# Fitting an antibody to a viral HNH endonuclease

This site on a viral HNH endonuclease poses a mixed chemical problem. Its strands present aromatic and greasy side chains alongside basic ones, while a neighbouring loop is rich in serine, threonine and glycine. An antibody Fv has to cover the oily surface without leaving polar groups stranded.

Target sequence: MYISKKMKCISVNHGRSGMFKPGEIYMAQKLKSSTGSFYVRNSKGHLMFLNGGEGTKVMAHAMVIAEFEEVKDGDK

Starting Fv: VH: EVQLVESGPALVKPTQTLTLTCSFSGFSLSTSGMDASWIRQPPGKALEWLALIYYSDGSYYITYSSSLKTRLTISKDTSKSQVVLTMTNMDPVDTATYYCARTYQFDEKRNFMFYLWGRGTLVTVSS VL: QPVLTQPPSASGTPGQRVTISCSGSSSIIGKSPVSWYQQVPGTAPKLLIYGPNFYSSGVPDRFSGSKSATSASLAISGLQSEDEADYYCAATDSSLGDPGVFGGGTKLTVL

All structures and binding effects here come from computation, and none is measured. Numbering runs sequentially along each chain, with no antibody scheme applied.

At the start, heavy-chain CDR-H3 lies against target L31, Y39 and F49, and CDR-H2 meets the S33–T35 loop. Light-chain CDR-L2 pairs its backbone with target L47. Each design is compared with the parent, the best sequence so far, and the parent stays unless a design beats it.

## Heavy-chain Y55N + Q105L

True or false: this design would outperform the parent.

Prediction: False, the two would roughly tie.

Heavy-chain N55 still touches target T35. L105 keeps glutamine's contact with target L31 and adds packing and a backbone hydrogen bond at S34. Heavy-chain F106, however, loses target Y2 and L47, so gains and losses may cancel.

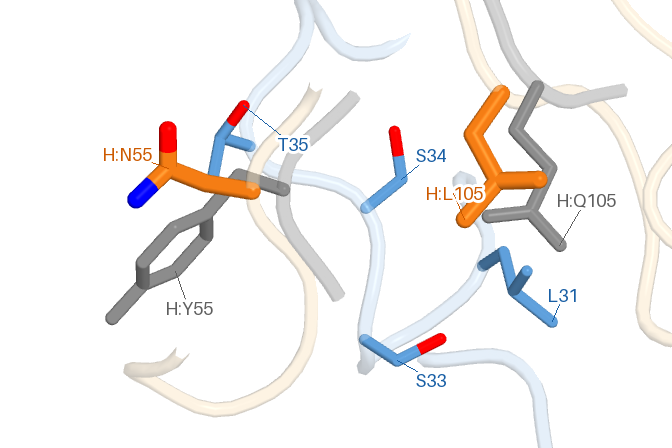
Heavy-chain Q105L + Y55N near target L31, S34 and T35, with old side chains gray, new ones orange and target residues blue. Here and below, any dashes link polar atoms that lie close in one sampled model; only those that persist from model to model count as bonds in the text.

## Light-chain N53Q + F54W

Does binding rise after these changes?

Prediction: No, it falls sharply.

In the parent, light-chain N53 pairs with the backbone of target L47, and F54 rests against L47, M48 and F49. The new design cannot be placed reliably. Tryptophan may be too bulky here, though glutamine could share the blame.

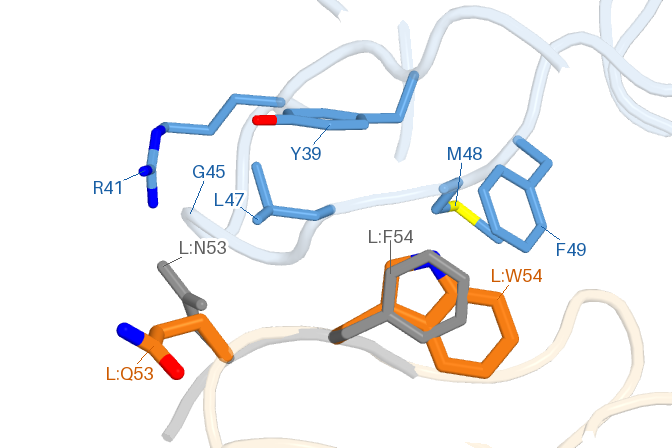
Light-chain F54W + N53Q near target L47, M48 and F49.

## Heavy-chain S56H + E108L

Is complex formation favoured or disfavoured?

Prediction: Neither; it is about the same.

Heavy-chain H56 hydrogen-bonds to target S33, which serine only grazed. L108 keeps the contact with target L31 but cannot make glutamate's hydrogen bond to the M1 backbone. One polar contact may simply replace another.

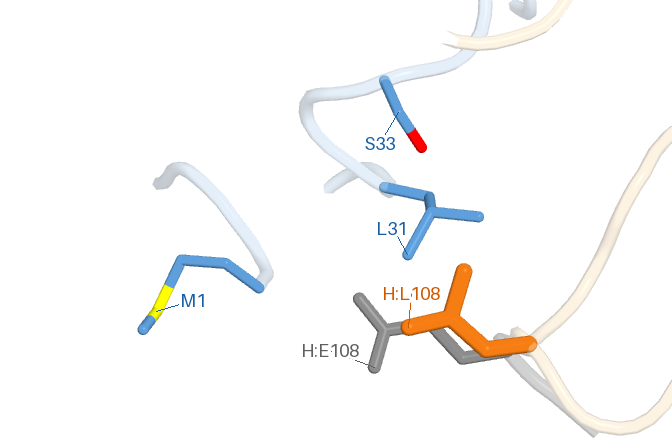
Heavy-chain E108L near target M1, L31 and S33.

## Heavy-chain T31S + Y104N

What happens to the bound state?

Prediction: It is strongly destabilised.

No dependable binding geometry emerges. Heavy-chain T31 has no stable contact to lose, whereas Y104 covers target G36, S37, Y39 and F49 and hydrogen-bonds to the S37 backbone. Losing that broad ring is the likelier cause.

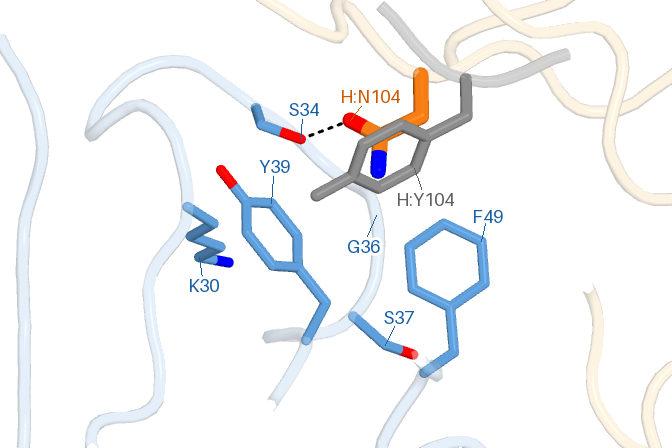
Heavy-chain Y104N near target G36, S37, Y39 and F49.

## Heavy-chain F106L + light-chain N53D

Is this a stronger binder than the parent, or a weaker one?

Prediction: Neither; it binds about equally.

Light-chain D53 keeps its hold on target L47 and adds a salt bridge to R41. Heavy-chain L106 retains target Y2 and Y39 but loses L47, and heavy-chain D57 lets go of target S33. These losses may offset the new charge pair.

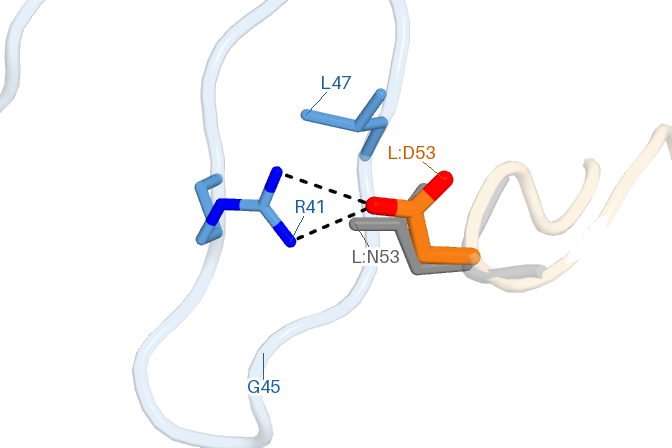
Light-chain N53D near target R41 and L47.

## Heavy-chain F106D + light-chain Y55R

True or false: this design would beat the parent.

Prediction: False, it would badly underperform.

Charges replace two aromatic rings, and the placement becomes uncertain. Heavy-chain F106 lay against target Y39 and L47, a poor setting for a carboxylate. Light-chain Y55 lay against target H46, in a basic neighbourhood that may repel arginine.

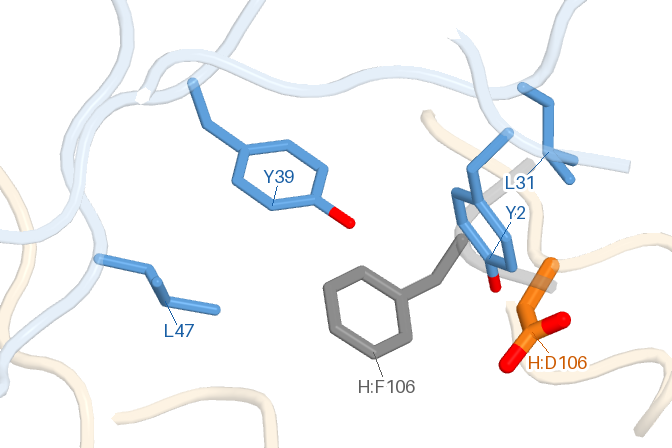
Heavy-chain F106D, laid onto the parent's pose, near target Y2, Y39 and L47.

## Heavy-chain Y104T + light-chain N53Q

Does this pair raise binding?

Prediction: No, it falls.

Heavy-chain T104 exchanges all of tyrosine's contacts for a hydrogen bond to target S34, and nearby F106 loses target Y2 and Y39. Light-chain Q53 keeps the backbone bond to target L47 but not the packing. Threonine seems too small to fill in for the ring, though both changes shed contact.

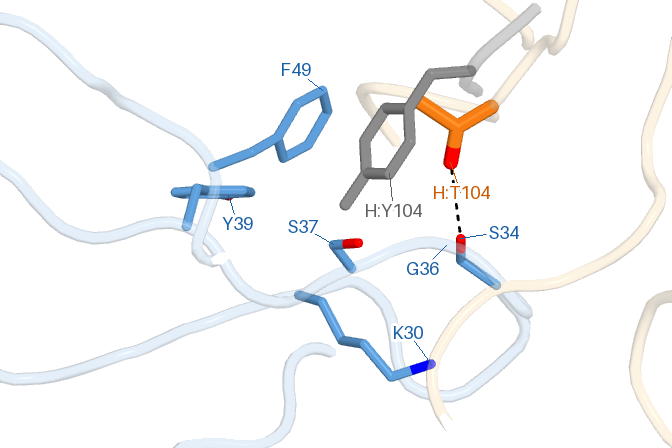
Heavy-chain Y104T near target S34, S37, Y39 and F49.

## Heavy-chain Q105W + light-chain S57F

Do these changes favour or disfavour the complex?

Prediction: They strongly disfavour it.

Heavy-chain Q105 sat against target L31, while light-chain S57 touched target A60 and hydrogen-bonded to the M59 backbone. With large rings in both places, no convincing complex forms in the model. Crowding at either position could explain it.

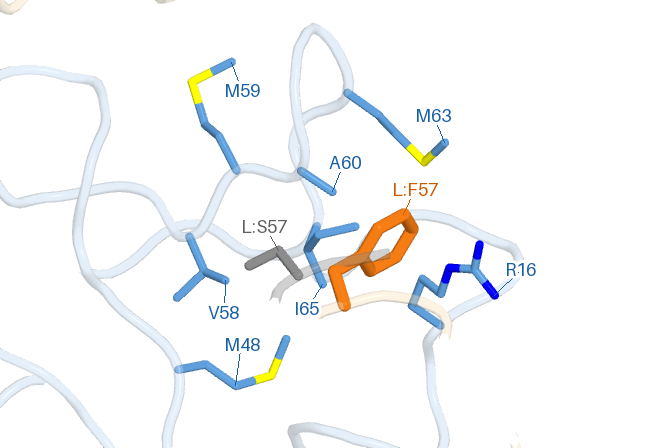
Light-chain S57F near target M48, M59 and A60.

## Heavy-chain F106H + light-chain N53S

How does the bound state respond?

Prediction: It is greatly destabilised.

Both original residues touch target L47, and the new design has no trustworthy placement. Histidine is more polar than phenylalanine and serine is shorter than asparagine, so both may weaken the cover over this hydrophobic spot.

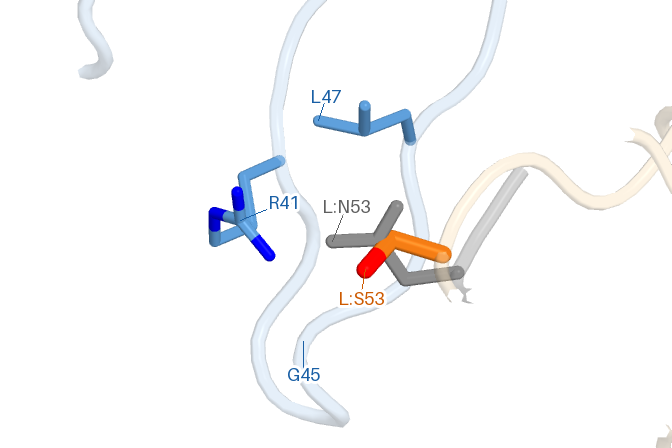
Light-chain N53S near target R41, G45 and L47.

## Heavy-chain T31S + light-chain Y55L

Stronger than the parent, or weaker?

Prediction: Weaker.

Heavy-chain position 31 still makes no lasting contact. Light-chain L55, like tyrosine, touches target H46 and pairs with the L47 backbone. The contacts do not explain the drop, although a flat ring may suit histidine better.

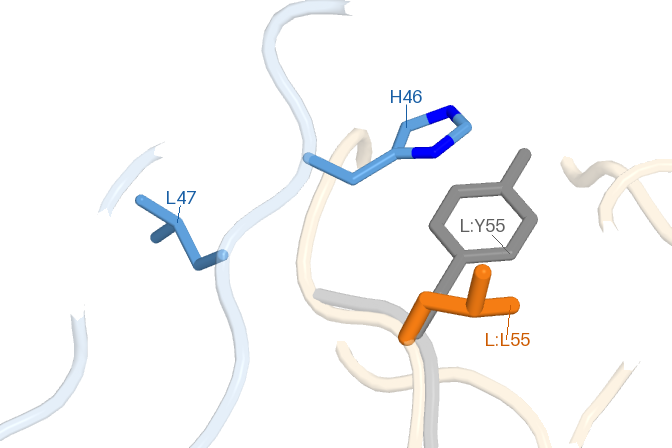
Light-chain Y55L near target H46 and L47.

## Heavy-chain G33T + E108D

True or false: this pair would improve on the parent.

Prediction: False, it would underperform.

Heavy-chain T33 gains packing and a hydrogen bond at target T35, which glycine only brushed. D108 loses the bond to target M1 and most contact with L31, suggesting that aspartate is too short. Heavy-chain Y104 also slips off target Y39.

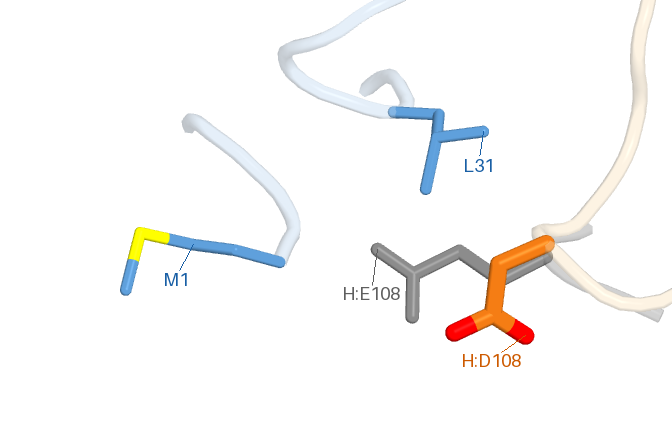
Heavy-chain E108D near target M1 and L31.

## Light-chain N53E + S57A

Does binding go up?

Prediction: Yes, it rises.

Light-chain E53 forms a salt bridge with target R41 while preserving both packing and backbone pairing at L47. A57 stays against target A60 but gives up serine's bond to M59, and heavy-chain Y104 loses target Y39.

The salt bridge is an appealing explanation, but aspartate made one too in a design that only tied, and neither change is tested alone. Both carry forward in the new parent.

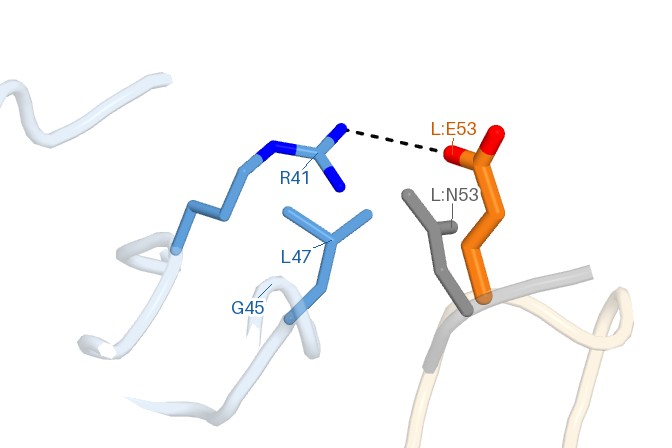
Light-chain N53E near target R41, G45 and L47.

## Heavy-chain Y60D + Q105L

Is formation of the complex favoured or disfavoured?

Prediction: Favoured.

Heavy-chain L105 again supplements the target L31 contact with packing and a backbone bond at S34. Heavy-chain D35 gains a hydrogen bond to target T35, while F106 loses its bond to Y2 and D57 its packing against S33. Position 60 has no persistent contact before or after.

Leucine suits a greasy neighbour like L31, yet Q105L only tied alongside Y55N on the earlier parent, so credit remains shared. This design becomes the parent.

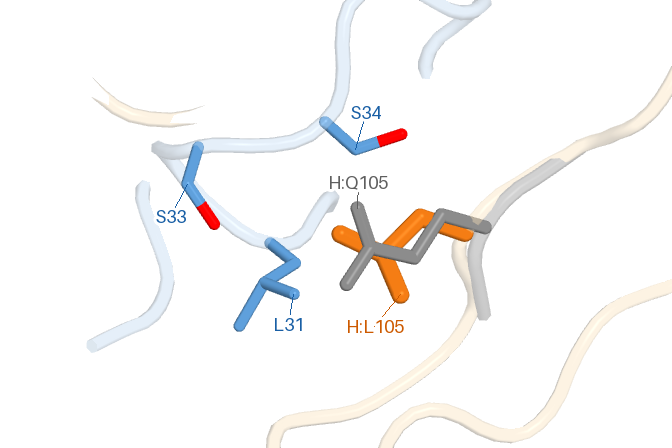
Heavy-chain Q105L near target L31, S33 and S34.

## Light-chain S56E + D98I

What is the effect on the bound state?

Prediction: It is stabilised.

Light-chain S56 only skimmed target M48, and E56 has no consistent contact. Neither does position 98, as aspartate or isoleucine. The contacts leave this gain unexplained, and both changes join the parent.

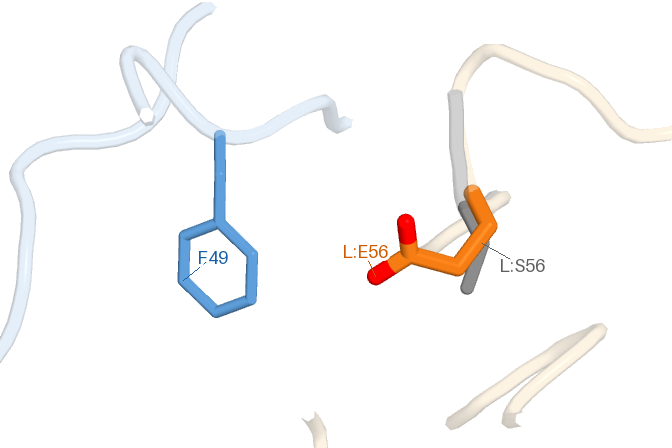
Light-chain S56E shown with target F49.

## Heavy-chain L105V + E108Y

Is this design a stronger binder or a weaker one?

Prediction: A much weaker one.

Heavy-chain Y108 keeps glutamate's contacts and adds packing against target M1. But V105 hardly reaches target L31 and S34 and loses the backbone bond, while Y104 loses packing against target S37. Valine's shorter, branched side chain may loosen the loop's fit.

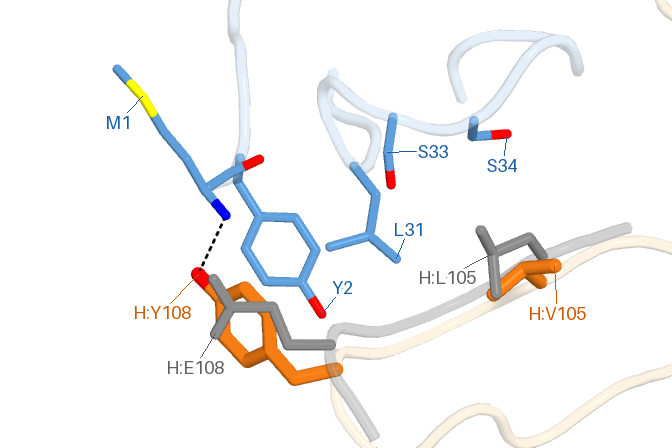
Heavy-chain E108Y + L105V near target M1, Y2, L31 and S34.

## Heavy-chain E108L + light-chain A57M

True or false: this design would outdo the parent.

Prediction: False, it would fall far behind.

Heavy-chain L108 again forfeits the bond to target M1. Light-chain M57 reaches target M19, M48 and I65 as well as A60, but loses alanine's backbone bond to R16. Light-chain F54 also loses target M48, and Y55 its backbone pairing with L47.

Since E108L appeared in an earlier tie, suspicion falls on methionine, which may wedge CDR-L2 away from the strand.

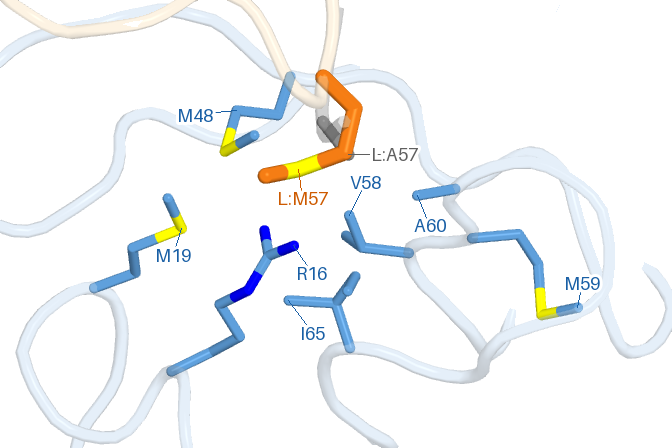
Light-chain A57M near target R16, M19, M48, A60 and I65.

## Heavy-chain Y55E + light-chain F54Y

Does binding increase?

Prediction: No, it falls.

Heavy-chain E55 still touches target T35, and D57 regains S33. Light-chain Y54 keeps target L47, M48 and F49 but loses the parent's contact with Y39. The added hydroxyl may fit this oily patch poorly, though the new heavy-chain charge could also cost something.

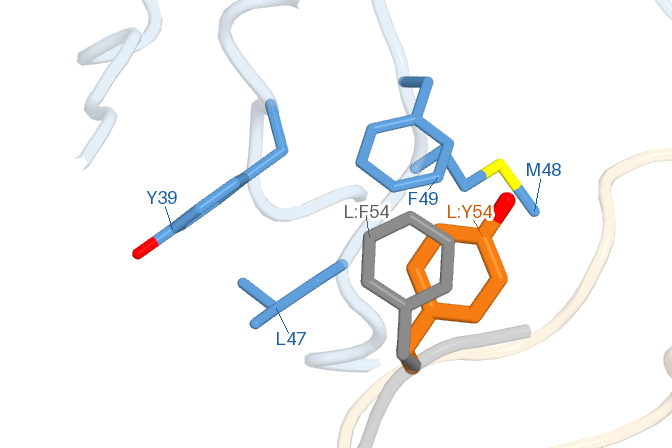
Light-chain F54Y near target Y39, L47, M48 and F49.

## Heavy-chain T31A + Y104K

Is complex formation helped or hindered?

Prediction: It is strongly hindered.

Heavy-chain position 31 stays marginal. K104 hydrogen-bonds to the backbone of target T35 and S37 and still reaches F49, but loses packing against G36 and S37. Heavy-chain L105 also loses packing against target S34. Like asparagine and threonine, lysine appears to be a poor substitute for a flat ring.

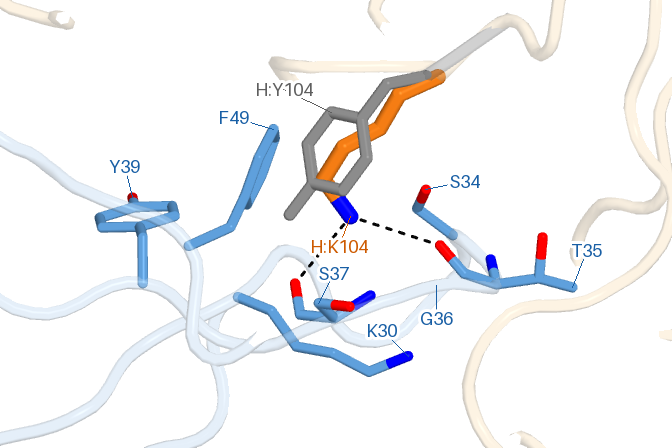
Heavy-chain Y104K near target T35, G36, S37 and F49.

## The resulting design

The best design carries heavy-chain Y60D + Q105L and light-chain N53E + S56E + S57A + D98I. It is predicted to bind far better than the starting Fv, with a confidently modelled interface.

Final Fv: VH: EVQLVESGPALVKPTQTLTLTCSFSGFSLSTSGMDASWIRQPPGKALEWLALIYYSDGSDYITYSSSLKTRLTISKDTSKSQVVLTMTNMDPVDTATYYCARTYLFDEKRNFMFYLWGRGTLVTVSS VL: QPVLTQPPSASGTPGQRVTISCSGSSSIIGKSPVSWYQQVPGTAPKLLIYGPEFYEAGVPDRFSGSKSATSASLAISGLQSEDEADYYCAATDSSLGIPGVFGGGTKLTVL

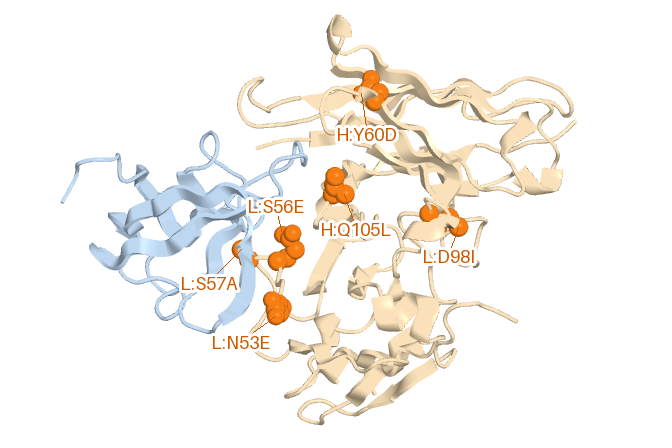
The whole final complex, with the target pale blue, the binder pale orange and side chains that differ from the start as orange spheres.

## What this target wants from a binder

The predictions favour a hydrophobic centre over target Y39, L47 and F49, supplied by heavy-chain Y104 and F106 and light-chain F54, with heavy-chain M113 and Y115 adding cover on F49. Every design replacing heavy-chain Y104 or light-chain F54 fares worse. Heavy-chain 106 appears to tolerate leucine. Beside target L31, the favoured residues are leucine at heavy-chain 105 and glutamate at 108, long enough to reach the M1 backbone.

Along the target strand, they favour keeping the backbone bonds from light-chain 53 and 55 to L47, with tyrosine at 55 against H46 and a small residue at 57. Light-chain E53 and D61 provide acidic partners for target R41 and K44.

They disfavour bulk at light-chain 57, valine or tryptophan at heavy-chain 105, and small polar or charged replacements for the central rings. Extra contacts offer little when the same design loses backbone pairing. Because all changes come in pairs, each single-position preference remains an inference.